A surface that mixes exposed hydrophobic side chains with charges of both signs poses a double problem: a binder has to cover the greasy parts without burying a charge that has no partner. The target here, a Type VI secretion protein or possibly one domain of it, presented such a site, mostly on helices, to a nanobody. Every structure and outcome below was computed, so gains and losses reflect predictions and not measured affinities.

Target sequence: MKCLLMPFLALIVSGAYAQTLPDLTSFSEQQIFENWVQNRCIGKIADSKSLKDDAIASAAAWLEASNQPAGNFETADKVIDNLLNEKPGGNAPVGYQVLKCSLIANSDAIRSLGVQK

Starting nanobody: QVQLQESGGGLVQPGGSLRLSCAASGFTISDYPMYWVRQAPEKGLEWVSTISPDGDSTYYKDSVKGRFTVSRDNAKNTLYLQMNSLKPEDAAQYYCATFADYNGIDSLYRGQGTQVTVSS

Predicted complex (target, then binder):
């Protein structure tokens, strides 16, 4: 029996694979689009200049990582505006605008835009 | 009222150069990332370049890297695109654009565009 059974034991990956934040380019096109929507939405609702500037820069970074046509972002911007003007269903409080942006980014209206062609 | 007005388009031979300008009025561009987009006949809108509010960070679509240079002059409220080594596939209507908040309307604003034609 000359099976070179490499021991599959258990290189538990440790230390050298310490957690790092993902590269923007490691996300799917749909994830990039949804993250753009979330950051764009936060930029629309932000009251503090520091948060607004960060959200604007963050949205730009997601857009730069995207290969989607510009028209999809233009359409999504209008969808964000429309959904921000709607009252959320159920018991979502008005003061939870960051939550509303998360809901918008995960909405069927946004998800149906991002993979078109 | 927000206005973005592009200029500097025209007819150029392959390998030639053009410099586009985008003059902004009604808002201050220094607060916003600025974008160049283009649309060729029978094609959708394509992102070309992005520049950060202070001008320190730039982005280019792969097809134009090394040939196009985006810049801004915040004191003149003006965005520029230097286009060198122009190819037939660069022929398009070029627009400057920004996502900006003006009078509580946070929207995409873009100009009417300027035509770039590349012909042999």
């Amino acid at each position: 029996m000359k099976c070179l059974l490499m021991p599959f034991l258990a290189l538990i990956v440790s230390g050298a694979y310490a957690q790092t934040l993902p590269d923007l380019t490691s996300f799917s096109e749909q994830q990039i689009f949804e993250n753009w929507v979330q950051n764009r939405c936060i930029g629309k609702i932000a009251d503090s200049k520091s948060l607004k500037d960060d959200a604007i820069a963050s949205a730009a970074a997601w857009l730069e990582a995207s290969n989607q046509p510009a028209g999809n972002f233009e359409t999504a911007d209008k969808v964000i505006d429309n959904l921000l003007n709607e009252k959320p269903g159920g018991n979502a409080p008005v003061g939870y605008q960051v939550l509303k942006c998360s809901l918008i980014a995960n909405s069927d209206a946004i998800r149906s835009l991002g993979v078109q062609k | 009222q927000v206005q973005l007005q592009e200029s500097g388009g025209g007819l150029v031979q392959p390998g030639g150069s053009l410099r586009l300008s985008c003059a902004a009025s009604g808002f201050t561009i220094s607060d916003y990332p600025m974008y160049w987009v283009r649309q060729a006949p029978e094609k959708g809108l394509e992102w070309v370049s992005t520049i950060s509010p202070d001008g320190d960070s730039t982005y280019y679509k792969d097809s134009v890297k090394g040939r196009f240079t985006v810049s801004r002059d915040n004191a003149k409220n003006t965005l520029y695109l230097q286009m060198n080594s122009l190819k037939p596939e660069d022929a398009a209507q070029y627009y400057c654009a920004t996502f900006a908040d003006y009078n509580g309307i946070d929207s995409l604003y873009r100009g009417q565009g300027t035509q770039v034609t590349v012909s042999s």

Numbering is sequential along each chain and follows no antibody scheme. In the starting model, nanobody Tyr32, Pro33, Tyr35 and Trp47 covered a hydrophobic patch formed by target Ile56, Ala60, Leu63, Ala70 and Phe73. CDR2 met target Glu64, while CDR3 reached both basic and acidic residues. All substitutions were in the nanobody, and each mutant was built on, and compared with, the best design so far.

Upon p.Asp101Trp and p.Asp106Lys in CDR3, the complex was predicted to form far less readily. Both aspartates had made salt bridges with target Lys52, and Asp106 had also paired with target Arg40 and lain against Lys44. The mutant could not be placed reliably on the target. Swapping these acids for a bulky ring and a positive charge probably spoiled the match to the basic patch, although the effects of the two could not be separated.

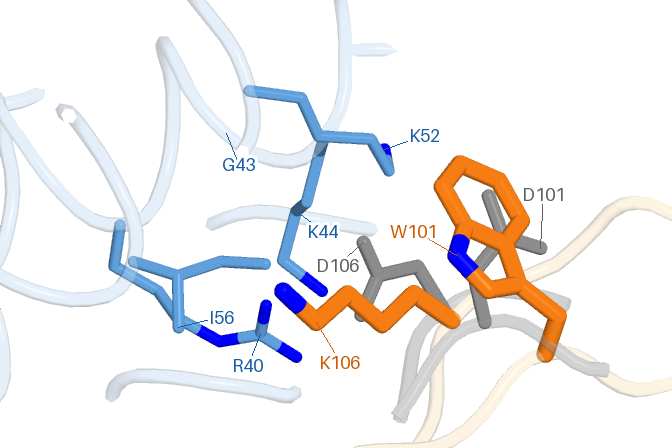
p.Asp101Trp and p.Asp106Lys overlaid on the earlier pose near target Arg40, Lys44 and Lys52, with old side chains gray, new ones orange and target residues blue. Dashes in these pictures mark polar contacts in a single prediction; only those that persist from model to model count as bonds in the text.

In CDR2, p.Tyr59His was a predicted gain for binding and was carried forward. Tyrosine had rested on target Glu64 and hydrogen-bonded to its backbone. Histidine kept the packing but bonded to the glutamate side chain, and nanobody Asp101 now also settled against target Lys52. The shorter ring may have placed a donor where the carboxylate could use it.

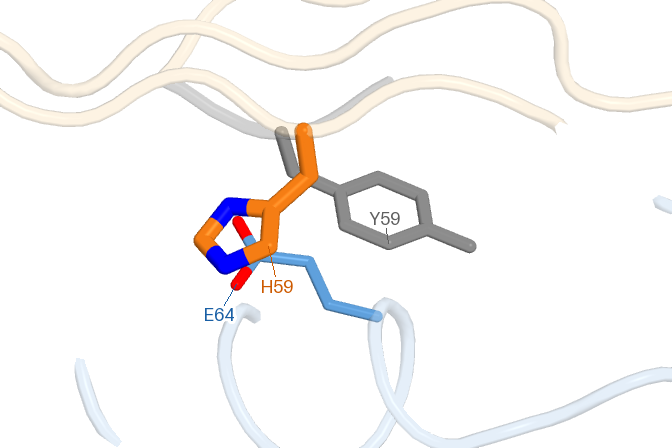
p.Tyr59His beside target Glu64.

Introduced into the best design so far, p.Phe99Tyr produced a large loss in computed binding. This CDR3 phenylalanine had nestled against target Trp36, Arg40 and Asp77, whereas tyrosine gave no dependable model of the complex. The only difference was a hydroxyl, which suggested too little room for it or a cost of burying it without a suitable partner.

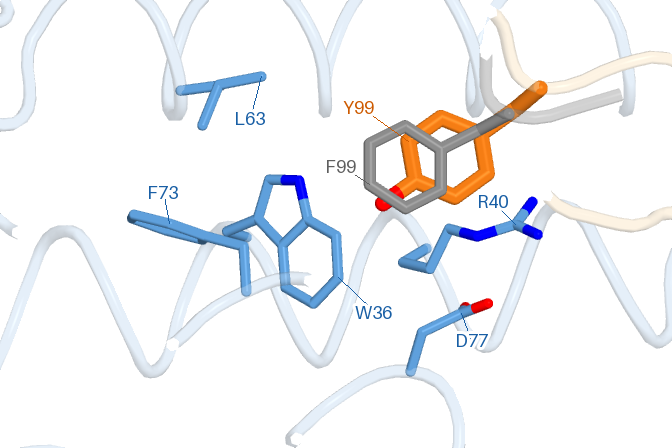
p.Phe99Tyr among target Trp36, Arg40, Leu63, Phe73 and Asp77.

With p.Tyr35Thr and p.Phe99Tyr together, the complex was expected to form much less readily. Tyr35 in CDR1 had covered target Leu63, which a short threonine might not reach, but the mutant's position was too uncertain to tell. Since p.Phe99Tyr was damaging alone, this pair said little about threonine.

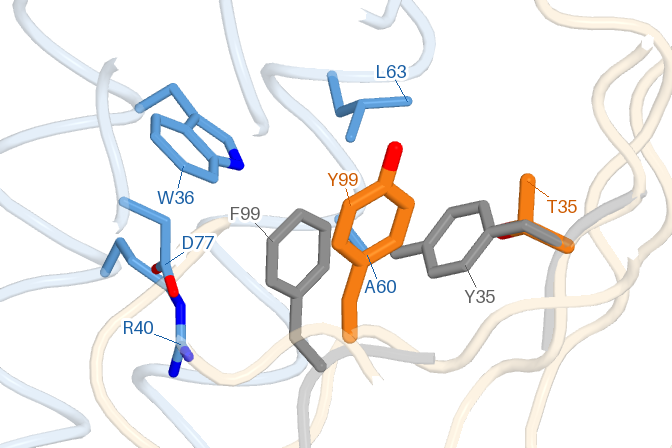
p.Tyr35Thr and p.Phe99Tyr overlaid on the earlier pose, with target Trp36, Arg40, Ala60, Leu63 and Asp77.

The CDR3 pair p.Asp101Ser and p.Leu108Tyr was roughly binding-neutral in the prediction and was not kept. Ser101 gave up the salt bridge and packing with target Lys52. Tyr108 lay against target Glu64's fellow acid Glu74, as leucine had, and added a hydrogen bond to it, while nanobody His59 lost its bond to target Glu64. A gain at one position may have offset a loss at the other.

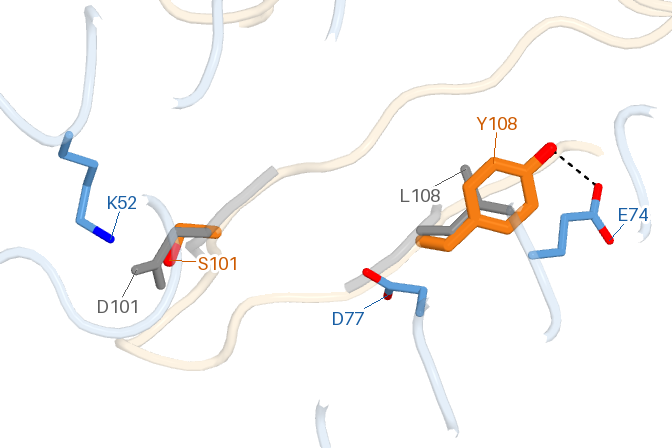
p.Asp101Ser and p.Leu108Tyr with target Lys52, Glu74 and Asp77.

Introducing p.Tyr35Trp and p.Ser107Thr produced a steep drop in predicted binding. Nanobody Tyr35 had leaned on target Leu63, and Ser107 in CDR3 had only grazed target Arg40 and Asp77. No trustworthy arrangement emerged for the mutant. Both substitutions added bulk, so crowding was plausible, but this pair could not show where.

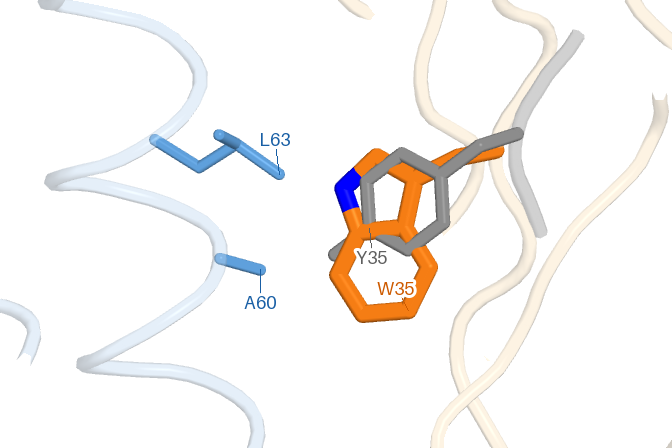
p.Tyr35Trp beside target Ala60 and Leu63.

Upon p.Tyr35Leu alone, the modelled complex formed far less readily. The nanobody no longer had a well-defined position on the target. Hydrophobicity by itself was apparently not enough opposite target Leu63, perhaps because branched leucine lacked the reach and flat face of tyrosine.

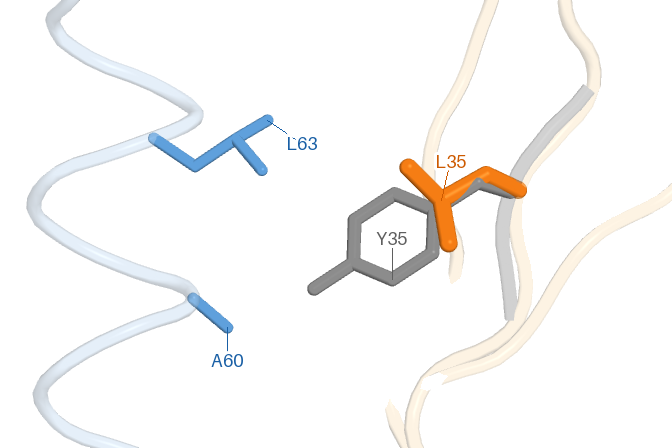
p.Tyr35Leu overlaid on the earlier pose near target Ala60 and Leu63.

Combining the reversion p.His59Tyr with p.Leu108Ala was a large predicted loss for binding. His59 had engaged target Glu64 and Leu108 had covered target Glu74, but the new contacts could not be established. The reversion undid an earlier gain, and alanine probably offered Glu74 too little surface, though its share of the loss was not isolated.

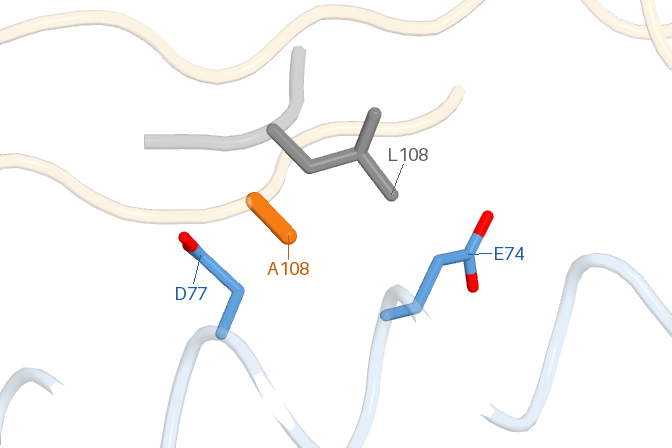
p.Leu108Ala near target Glu74 and Asp77.

Placed alone in the best design so far, p.Ser107Thr produced a large loss in modelled binding. The mutant lacked a reliable pose, which serine's faint contacts with target Arg40 and Asp77 did not explain. A branch close to the backbone may have disturbed the shape of CDR3. This substitution could also have accounted for the earlier result with p.Tyr35Trp, leaving the effect of tryptophan unresolved.

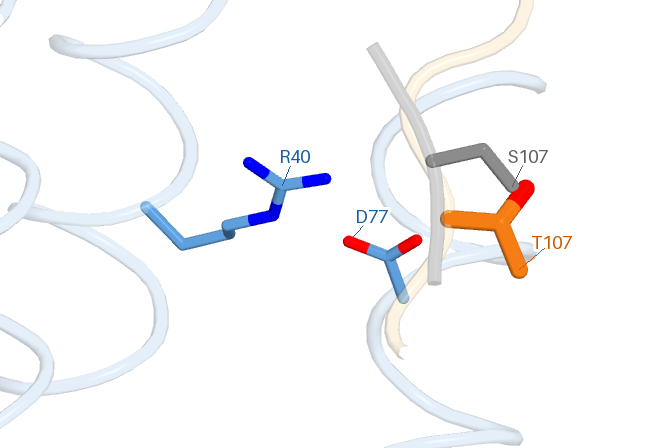
p.Ser107Thr near target Arg40 and Asp77.

After p.Tyr35Gln, the complex was computed to form much less readily. Glutamine only brushed target Ala60 and Leu63, where tyrosine had sat firmly against the leucine. Nanobody Asp106 also traded its salt bridge with target Lys52 for one with Lys44. Together with the leucine mutant, this suggested that the hydrophobic patch was best covered by an aromatic ring.

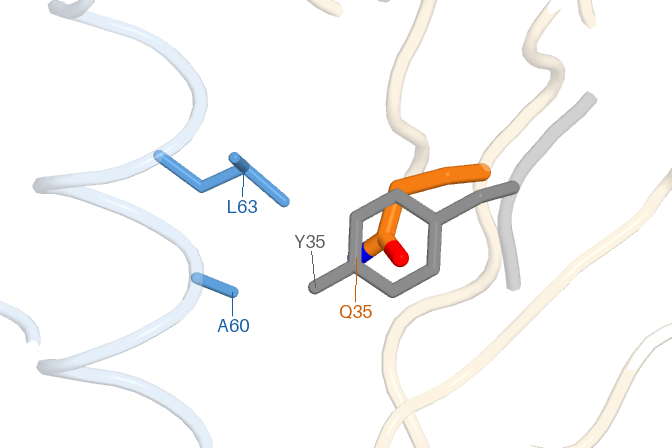
p.Tyr35Gln beside target Ala60 and Leu63.

Together, p.Phe99Tyr and p.Ser107Asp were a heavy loss for predicted binding. Both original residues had adjoined target Arg40 and Asp77, so a new carboxylate might have met repulsion as well as attraction. No credible pose was available to check this, and the tyrosine alone could have explained the outcome.

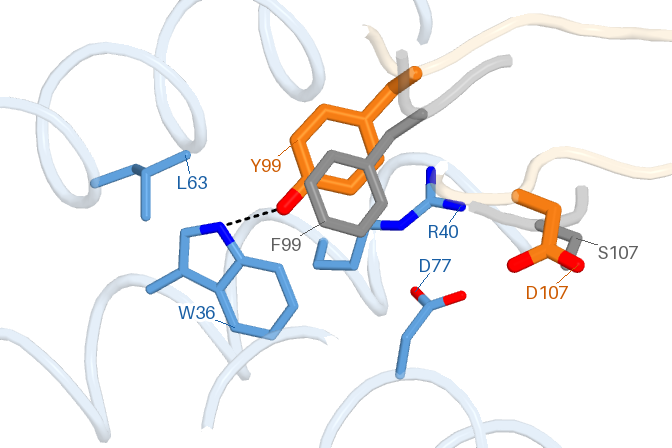
p.Phe99Tyr and p.Ser107Asp with target Trp36, Arg40, Leu63 and Asp77.

Introduced into CDR2, p.Thr50Val produced a large loss in expected binding. In the best design so far, Thr50 had both packed against target Glu64 and hydrogen-bonded to it, whereas the mutant's placement was uncertain. Valine has nearly the same shape with a methyl in place of the hydroxyl, so the likely cost was covering a carboxylate without offering it a donor.

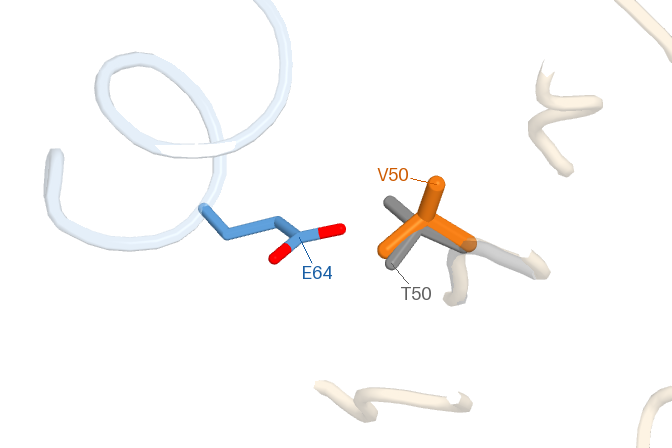
p.Thr50Val overlaid on the earlier pose beside target Glu64.

Upon p.Phe99Glu, the complex was predicted to form far less readily. No convincing pose remained, even though target Arg40 was a possible partner for the acid. Glutamate removed the ring that had met target Trp36 and probably brought negative charge too near target Asp77. As with tyrosine, added polarity seemed to suit this position poorly.

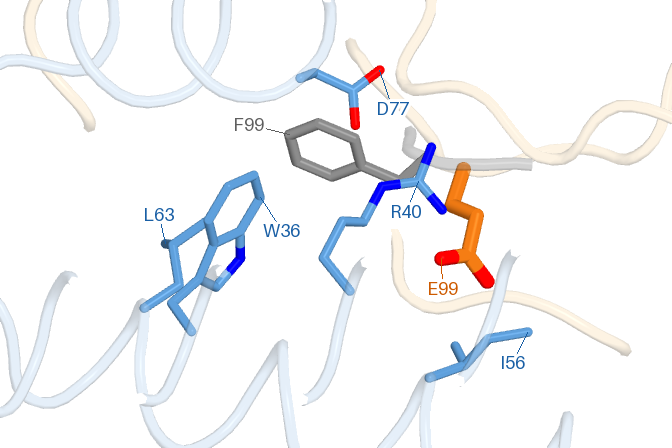
p.Phe99Glu overlaid on the earlier pose among target Trp36, Arg40, Ile56, Leu63 and Asp77.

On its own, p.Leu108Tyr was a gain for computed binding and was retained. Tyrosine preserved the packing against target Glu74 and added a hydrogen bond that leucine's side chain could not make, although nanobody His59 again lost its bond to target Glu64. The earlier neutral pair differed only by p.Asp101Ser, implying that removing the partner of target Lys52 had cancelled this benefit.

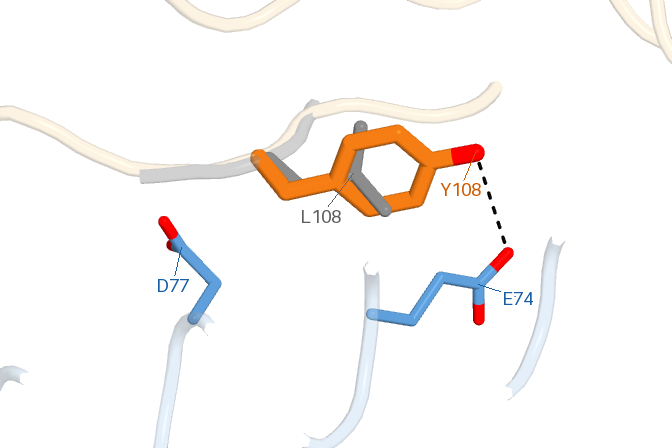
p.Leu108Tyr near target Glu74 and Asp77.

Added to the best design so far, p.Ile29Phe in CDR1 and p.Ile105Lys in CDR3 produced a predicted gain in binding, and both were kept. Neither position touched the target consistently before or after, so direct contacts did not explain the result. An effect on loop conformation was possible, and neither substitution could be credited individually.

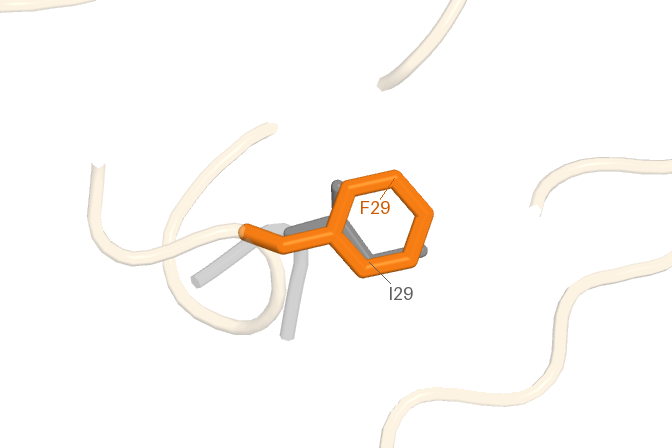
p.Ile29Phe, with no target residue close enough to be drawn.

With p.Ser107Lys and p.Tyr108Asn, the modelled complex formed less readily. Lysine, like serine, only skimmed target Arg40 and Asp77. By this stage Tyr108 lay against target Glu74 and bonded through its own backbone to target Asp77, and asparagine preserved both interactions. Elsewhere, nanobody Leu45 gained packing with target Ala70, while Phe99 lost a contact with target Leu63. The smaller side chain at 108 or a shift in CDR3 may have been responsible.

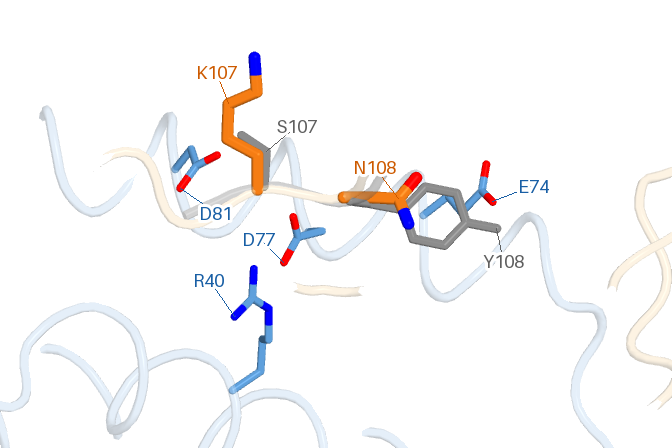
p.Ser107Lys and p.Tyr108Asn with target Arg40, Glu74, Asp77 and Asp81.

The best design overall carried p.Ile29Phe, p.Tyr59His, p.Ile105Lys and p.Leu108Tyr. Its interface was modelled with confidence, and its predicted binding was far better than that of the start.

Final nanobody: QVQLQESGGGLVQPGGSLRLSCAASGFTFSDYPMYWVRQAPEKGLEWVSTISPDGDSTHYKDSVKGRFTVSRDNAKNTLYLQMNSLKPEDAAQYYCATFADYNGKDSYYRGQGTQVTVSS

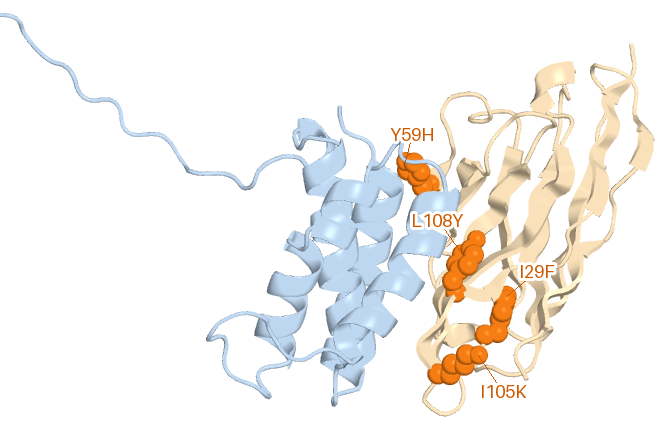
The whole final complex, with the target pale blue, the nanobody pale orange and side chains that differ from the start as orange spheres.

For this target, the predictions favored an aromatic core surrounded by matched polar groups. The core held nanobody Tyr35 against target Leu63, and Phe99 against target Trp36, Arg40, Leu63 and Asp77. Around it, they favored acids at nanobody 101 and 106 for target Lys52 and Arg40, threonine at 50 and histidine at 59 for target Glu64, and tyrosine at 108 for target Glu74. Nanobody Phe29 and Lys105 were favored as a pair despite making no steady contact. Nanobody Tyr32, Pro33, Leu45 and Trp47 also lined the interface, with Asp31 and Arg110 bridging to target Lys49 and Glu74 respectively, but none of these was varied. In the nanobody, the predictions argued against adding polarity at 99, giving up the ring at 35, removing the hydroxyl at 50, stripping the acids from CDR3, or enlarging Ser107, however lightly it touched the target.